The target is a PRC-barrel domain-containing protein from Clostridium.

Target sequence: MGKVNLSYLRELEVIELNSGVRLGKVEDLIIDTEMHKVVSILVSKPKGLFKINDCLEVPWNKIKRIGSDVIIIDGVEYIEKAIT

Starting minibinder sequence: MSESLSEEELEEELERGLAEKLEEFLNEVKEIYERKGDSEEAADEATRALQRFGDELEELLREYGRKKS

Here is the predicted structure of the unmutated complex.
């Protein structure tokens, strides 16, 4: 994979629909070239203290809405993964 | 008969197409919110644009798969 300009994506905050919890910011987009599918987004945790080694992978079909500066996903299960 | 692209050239073509579609999508979302403000109608339209963007990416991926095979 070559580089894609992600600067615009990385400004989008990811928020869980049911709780309003902020999960982090978009880091990357995952695609499957063999299955020809958009698979998921990678979300970096909001702490950002030392390194970004824990990203959440949120399936594309969990994205429910997109705003001007947020992405809303449906999945309370991702809240616990984001906190730990 | 036809020109054969290397796998590296096909990947570069795919990446350029993906970046182009991403930029178009993000501009579309920005434009929607500029026209309609922070409204339910804007969110509905932007969400449909997101679905179309996903469909367009998958179409590019299928095209890439055909050229690779």
């Amino acid at each position: 994979m070559g580089k894609v300009n992600l600067s615009y994506l990385r400004e989008l905050e990811v928020i869980e629909l049911n709780s309003g919890v902020r999960l982090g910011k978009v880091e990357d987009l995952i695609i499957d070239t063999e299955m020809h599918k958009v698979v998921s987004i990678l979300v970096s945790k909001p702490k950002g203290l030392f390194k970004i080694n824990d990203c959440l992978e949120v399936p594309w079909n969990k994205i429910k809405r997109i705003g001007s500066d947020v992405i809303i996903i449906d999945g309370v299960e991702y809240i616990e993964k984001a906190i730990t | 008969m036809s020109e054969s692209l290397s796998e590296e050239e096909l990947e570069e073509e795919l990446e350029r197409g993906l970046a182009e579609k991403l930029e178009e999508f993000l501009n579309e979302v920005k434009e929607i919110y500029e026209r309609k403000g922070d409204s339910e109608e804007a969110a509905d339209e932007a969400t449909r644009a997101l679905q179309r963007f996903g469909d367009e990416l998958e179409e590019l991926l299928r095209e890439y798969g055909r050229k690779k095979s």

All structures and outcomes described here were predicted by computation, and none was verified by experiment.

The first design, L22N+Y33L+R62L, altered both binder helices. Leu22 had packed against the target's Leu9 and Arg62 against its His36, while Tyr33 lay on the target's Gly67 and Ser68 and hydrogen-bonded to the Ile66 backbone. The result was a poorer predicted binder than the starting sequence, which remained the parent. No reliable pose emerged. A polar asparagine may have suited the greasy Leu9 badly, but any of the mutations could have been responsible.

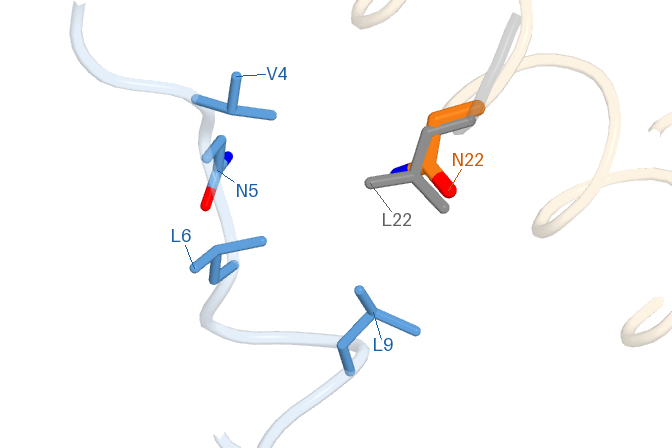
L22N overlaid on the parent's pose near target Val4, Asn5, Leu6 and Leu9, with the old side chain gray, the new one orange and target residues blue. These views use one predicted model apiece and draw its polar contacts as dashes; the text follows the consensus of the predictions, so the two can differ.

E58Y+Y64L replaced Glu58, which touched the target's Lys37 and hydrogen-bonded to its Val38 backbone, and Tyr64, which rested on target Thr33. This design was also a poorer predicted binder, and its placement was uncertain. A carboxylate can accept a hydrogen bond from an exposed backbone NH, a role that the bulkier tyrosine probably could not fill in the same space.

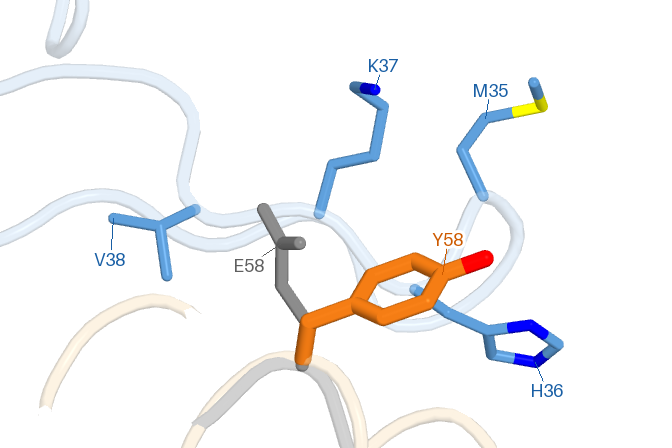
E58Y overlaid on the parent's pose beside target His36, Lys37 and Val38.

In A46V+R62V, the binder's Ala46 had only grazed target Ile66, and Arg62 had leaned on target His36. The pair gave a poorer predicted binder with no dependable pose. Valine branches close to the backbone and favors helices less than either original residue, so two of them may have unsettled the second helix.

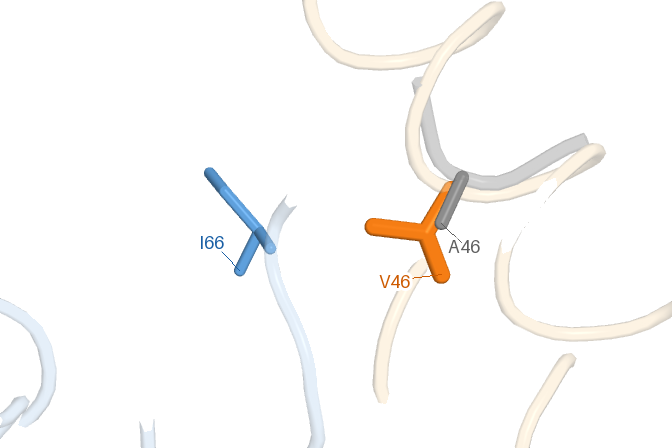
A46V and the target's Ile66.

L50F+L61Q changed two leucines on that helix. Leu50 had packed on the target's Trp60 and Ile63, and Leu61 had nestled among its Ile31, Thr33, His36 and Lys37. A poorer predicted binder resulted, again without a trustworthy complex. Phenylalanine may have crowded one site, or glutamine may have been too polar for the other.

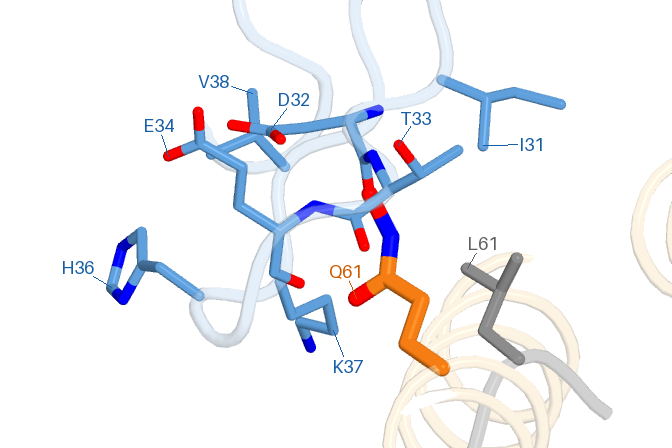
L61Q among target Ile31, Thr33, His36, Lys37 and their neighbors.

E15L+Y33F+E58G combined a mutation at Glu15, which brushed target Lys3, with changes to Tyr33, by the target's Ile66 to Ser68, and Glu58, by its Lys37 and Val38. The design was a poorer predicted binder than the parent sequence and could not be placed with confidence. Glycine removed a hydrogen-bonding side chain and tends to loosen helices, although its effect could not be separated from the others.

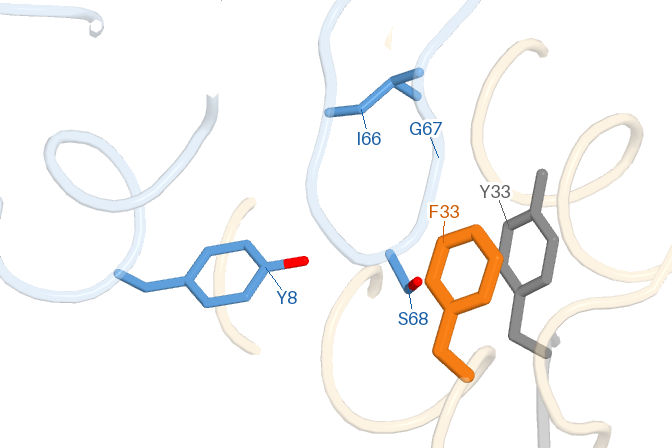
Y33F near target Tyr8, Ile66, Gly67 and Ser68.

Q51F replaced a glutamine on the second helix that had no lasting contact with the target. It made a better predicted binder and became the parent sequence. Phe51 formed no steady contact either, though the binder's Leu22 now reached target Tyr8. The contacts offered little explanation, and the benefit may have been indirect.

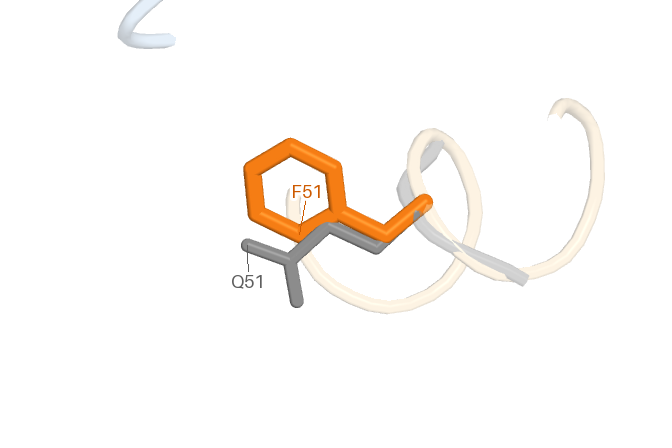
Q51F, with no target residue close enough to be drawn.

L14P altered a leucine on the first helix that only skimmed target Thr33. This was a poorer predicted binder. Pro14 made no steady contact, and although the binder's Glu58 gained target His36, its Leu22 left Tyr8 and its Leu61 left Thr33 and Lys37. Proline lacks the backbone NH that a helix needs, so a local distortion plausibly spread to the interface.

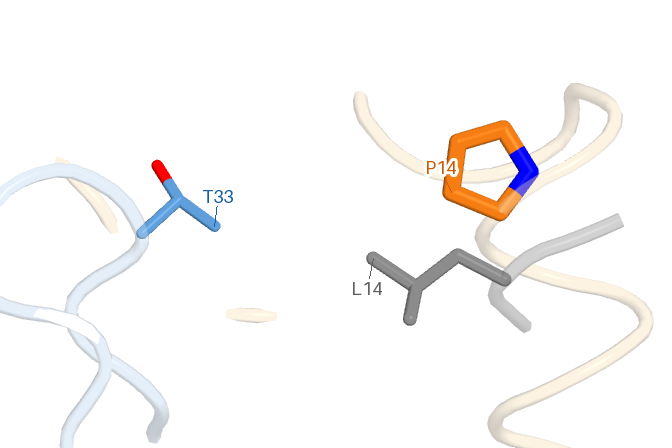
L14P and the target's Thr33.

Next came A19E+E40R+R62F. The binder's Ala19 had lightly touched target Leu6 and Tyr8, Glu40 had formed a salt bridge with target Arg65, and Arg62 had packed on target His36. The design was a far poorer predicted binder, with no credible pose. Reversing the charge at position 40 probably turned attraction to Arg65 into repulsion, though the other mutations may have contributed.

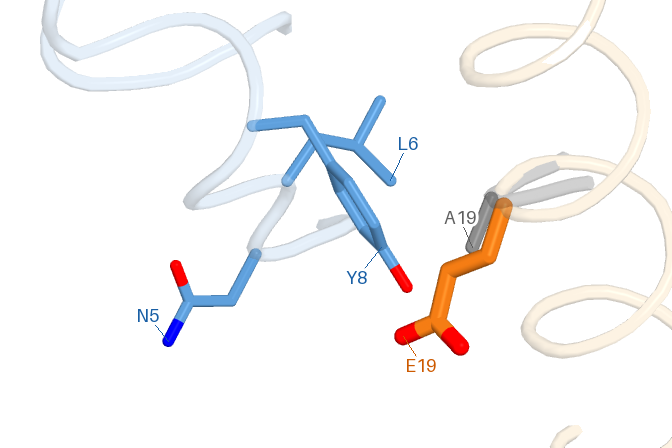
A19E overlaid on the parent's pose near target Asn5, Leu6 and Tyr8.

Y33F was then tried alone, removing the hydroxyl from the tyrosine that lay on target Gly67 and Ser68 and bonded to the Ile66 backbone. The outcome was a better predicted binder, which took over as the parent sequence. The ring kept its place without the hydrogen bond, and the binder's Thr47 gained target Arg65, while its Leu22 lost Tyr8 and Leu9 and its Leu50 lost Ile63. Ring packing apparently mattered more than the hydroxyl, which costs energy to strip of water. The earlier setback involving Y33F thus more likely came from its companion mutations.

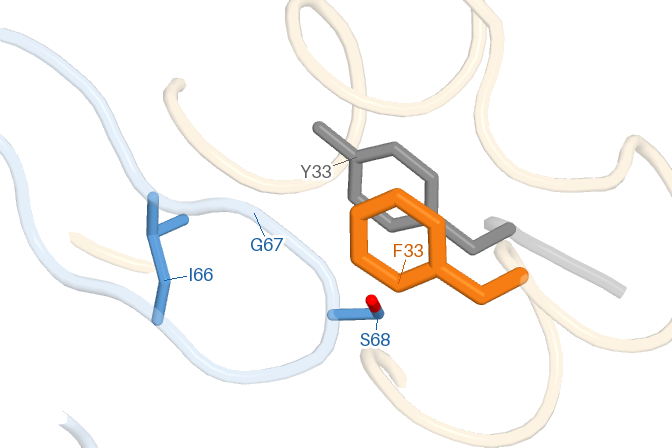
Y33F beside target Ile66, Gly67 and Ser68.

D38Y+D44Y+F51L changed the binder's loop residue Asp38, which grazed target Ser68; Asp44, by now salt-bridged to target Arg65; and Phe51, which brushed target Trp60, Ile63 and Lys64. Together they produced a much poorer predicted binder whose pose was unresolved. Trading two small acids for bulky rings near an arginine was a plausible cause, but no mutation was isolated here.

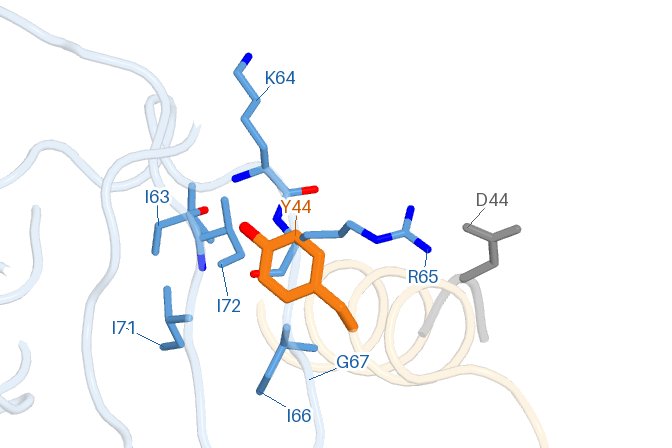
D44Y overlaid on the parent's pose near target Lys64, Arg65, Ile66 and surrounding residues.

F25P acted on the first helix, where Phe25 lightly touched the target's Leu9 and Ile66. This single mutation yielded a far poorer predicted binder, and no reliable complex was obtained. Proline probably kinked the helix while also removing a large hydrophobic side chain.

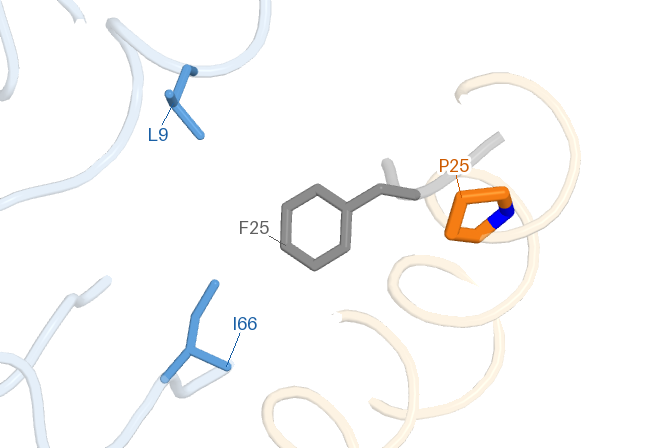
F25P overlaid on the parent's pose near target Leu9 and Ile66.

F51L on its own shrank the ring that skimmed target Trp60, Ile63 and Lys64. The design was a poorer predicted binder than the parent sequence. Leu51 had no steady target contact. Since phenylalanine had outdone both glutamine and leucine, the position seemed to reward a ring's size or shape beyond mere hydrophobicity.

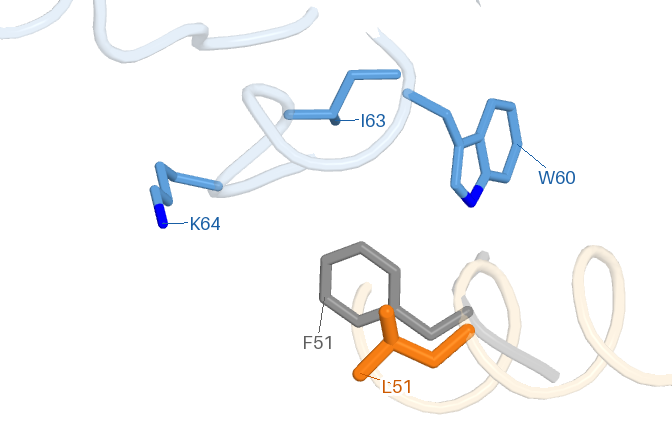
F51L near target Trp60, Ile63 and Lys64.

E23Q+E58G changed Glu23, which had no steady target contact, and Glu58, which packed on target Lys37 and Val38 and bonded to the latter's backbone. It, too, was a poorer predicted binder. Gln23 just reached target Val4 and Asn5, while Gly58 only grazed His36. Losing the glutamate's hydrogen bond and packing was the likelier cause, consistent with the other designs that replaced it.

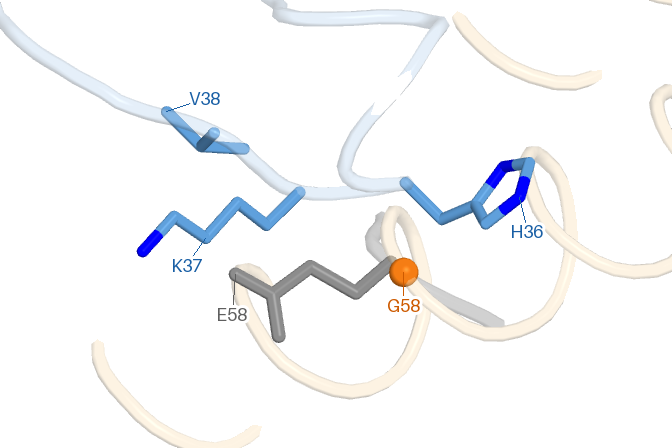
E58G beside target His36, Lys37 and Val38.

D44A+L50E+L61I altered the binder's Asp44, paired with target Arg65; Leu50, on target Trp60 and Ile66; and Leu61, among target Ile31, Thr33, His36 and Lys37. A far poorer predicted binder emerged, lacking any convincing pose. The mutations removed a salt bridge, set a charge against a hydrophobic patch and reshaped a well-enclosed side chain, and each could have hurt.

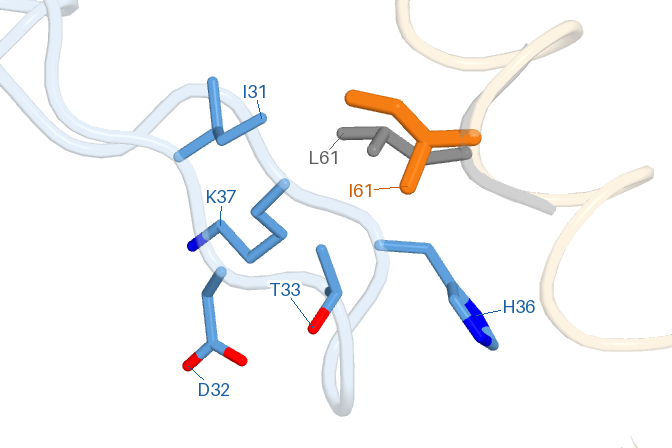
L61I overlaid on the parent's pose among target Ile31, Asp32, Thr33, His36 and Lys37.

A19Q+L26D+E34R lay entirely in the first helix, where Leu26 packed on target Tyr8 and neither Ala19 nor Glu34 had a steady target contact. This design was a better predicted binder and became the parent sequence. Gln19 reached target Val4, Asp26 kept the Tyr8 contact and added a hydrogen bond to its backbone, and Arg34 remained unengaged. The binder's Phe25 also settled on target Leu9, and its Ala46 on Ile66. Polar side chains may have suited this edge of the site, but the credit could not be divided.

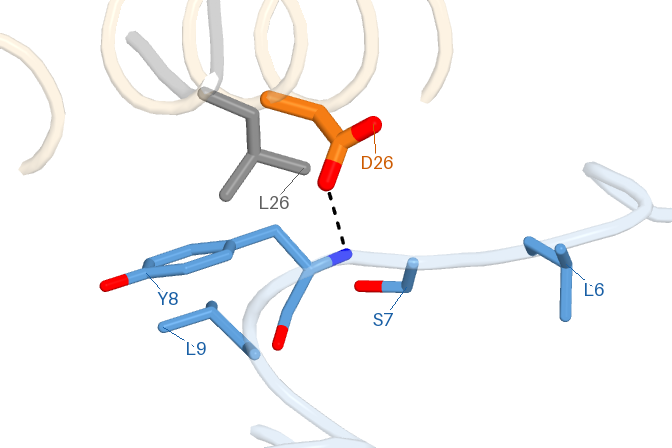
L26D beside target Leu6, Ser7, Tyr8 and Leu9.

D38E+K67R made two conservative changes, to Asp38, now hydrogen-bonded to target Ser68, and to the binder's Lys67, which had no steady partner on the target. The pair made a better predicted binder and was carried forward. Glu38 kept the bond, and Arg67 stayed clear. The binder's Phe53 shifted from target Leu29 to Leu6, and Asp26 lost its backbone hydrogen bond, which was evidently dispensable. These small changes did not clearly explain the gain.

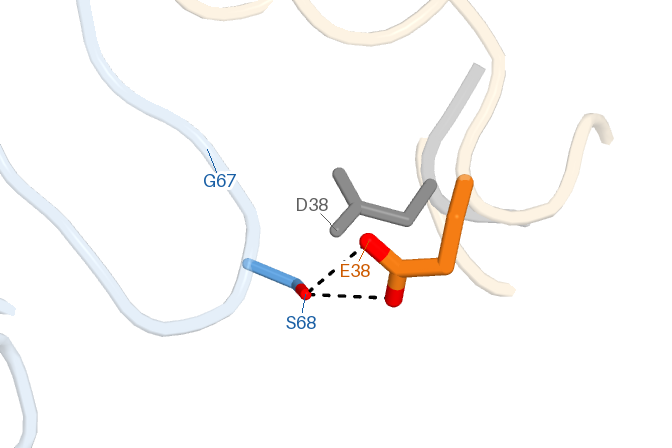
D38E near target Gly67 and Ser68.

L50Q put an amide in place of the leucine resting on target Trp60 and Ile66. The design was a far poorer predicted binder. Gln50 nevertheless touched both residues and Ile63 as well. The first helix rearranged its contacts: Leu18 gained target Leu6 and Leu22 gained Tyr8 and Leu9, but Asp26 left Tyr8 and Val29 left both Tyr8 and Ile66. Burying a polar group against hydrophobic side chains probably cost more than the added contacts returned.

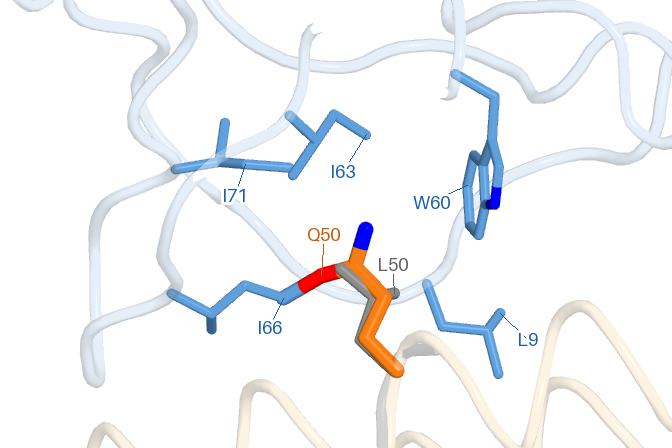
L50Q among target Leu9, Trp60, Ile63, Ile66 and Ile71.

The best design overall was therefore the one completed by D38E+K67R. It carried A19Q+L26D+Y33F+E34R+D38E+Q51F+K67R and was a far better predicted binder than the starting sequence, with a confidently modelled interface.

Final sequence: MSESLSEEELEEELERGLQEKLEEFDNEVKEIFRRKGESEEAADEATRALFRFGDELEELLREYGRRKS

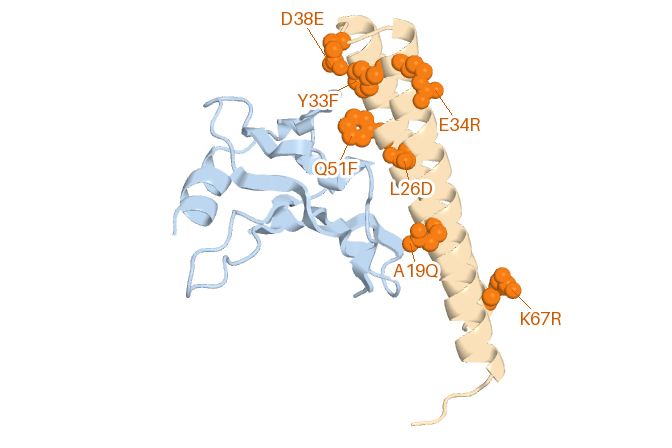
The final complex, with the target pale blue, the binder pale orange and side chains that differ from the start as orange spheres.

For this target, the predictions favor a hydrophobic center with polar contacts around it. The binder's Leu50 against target Trp60 and Ile66 had the most direct support, while its Phe25 and Val29 covered target Leu9, Tyr8 and Ile66. Phenylalanine was preferred at binder position 33, over target Gly67 and Ser68, and at position 51, beside target Ile63. On evidence from combined mutations only, the predictions also favor keeping the binder's Leu61 by target Ile31 and His36, Glu58 at the Val38 backbone, and acidic residues such as Asp44 near Arg65. The binder's Glu38 supplied a hydrogen bond to target Ser68, and its Asp26 fitted beside Tyr8. The predictions disfavor proline in the first helix, polar groups at position 50, and the loss or reversal of negative charge facing the target's Arg65.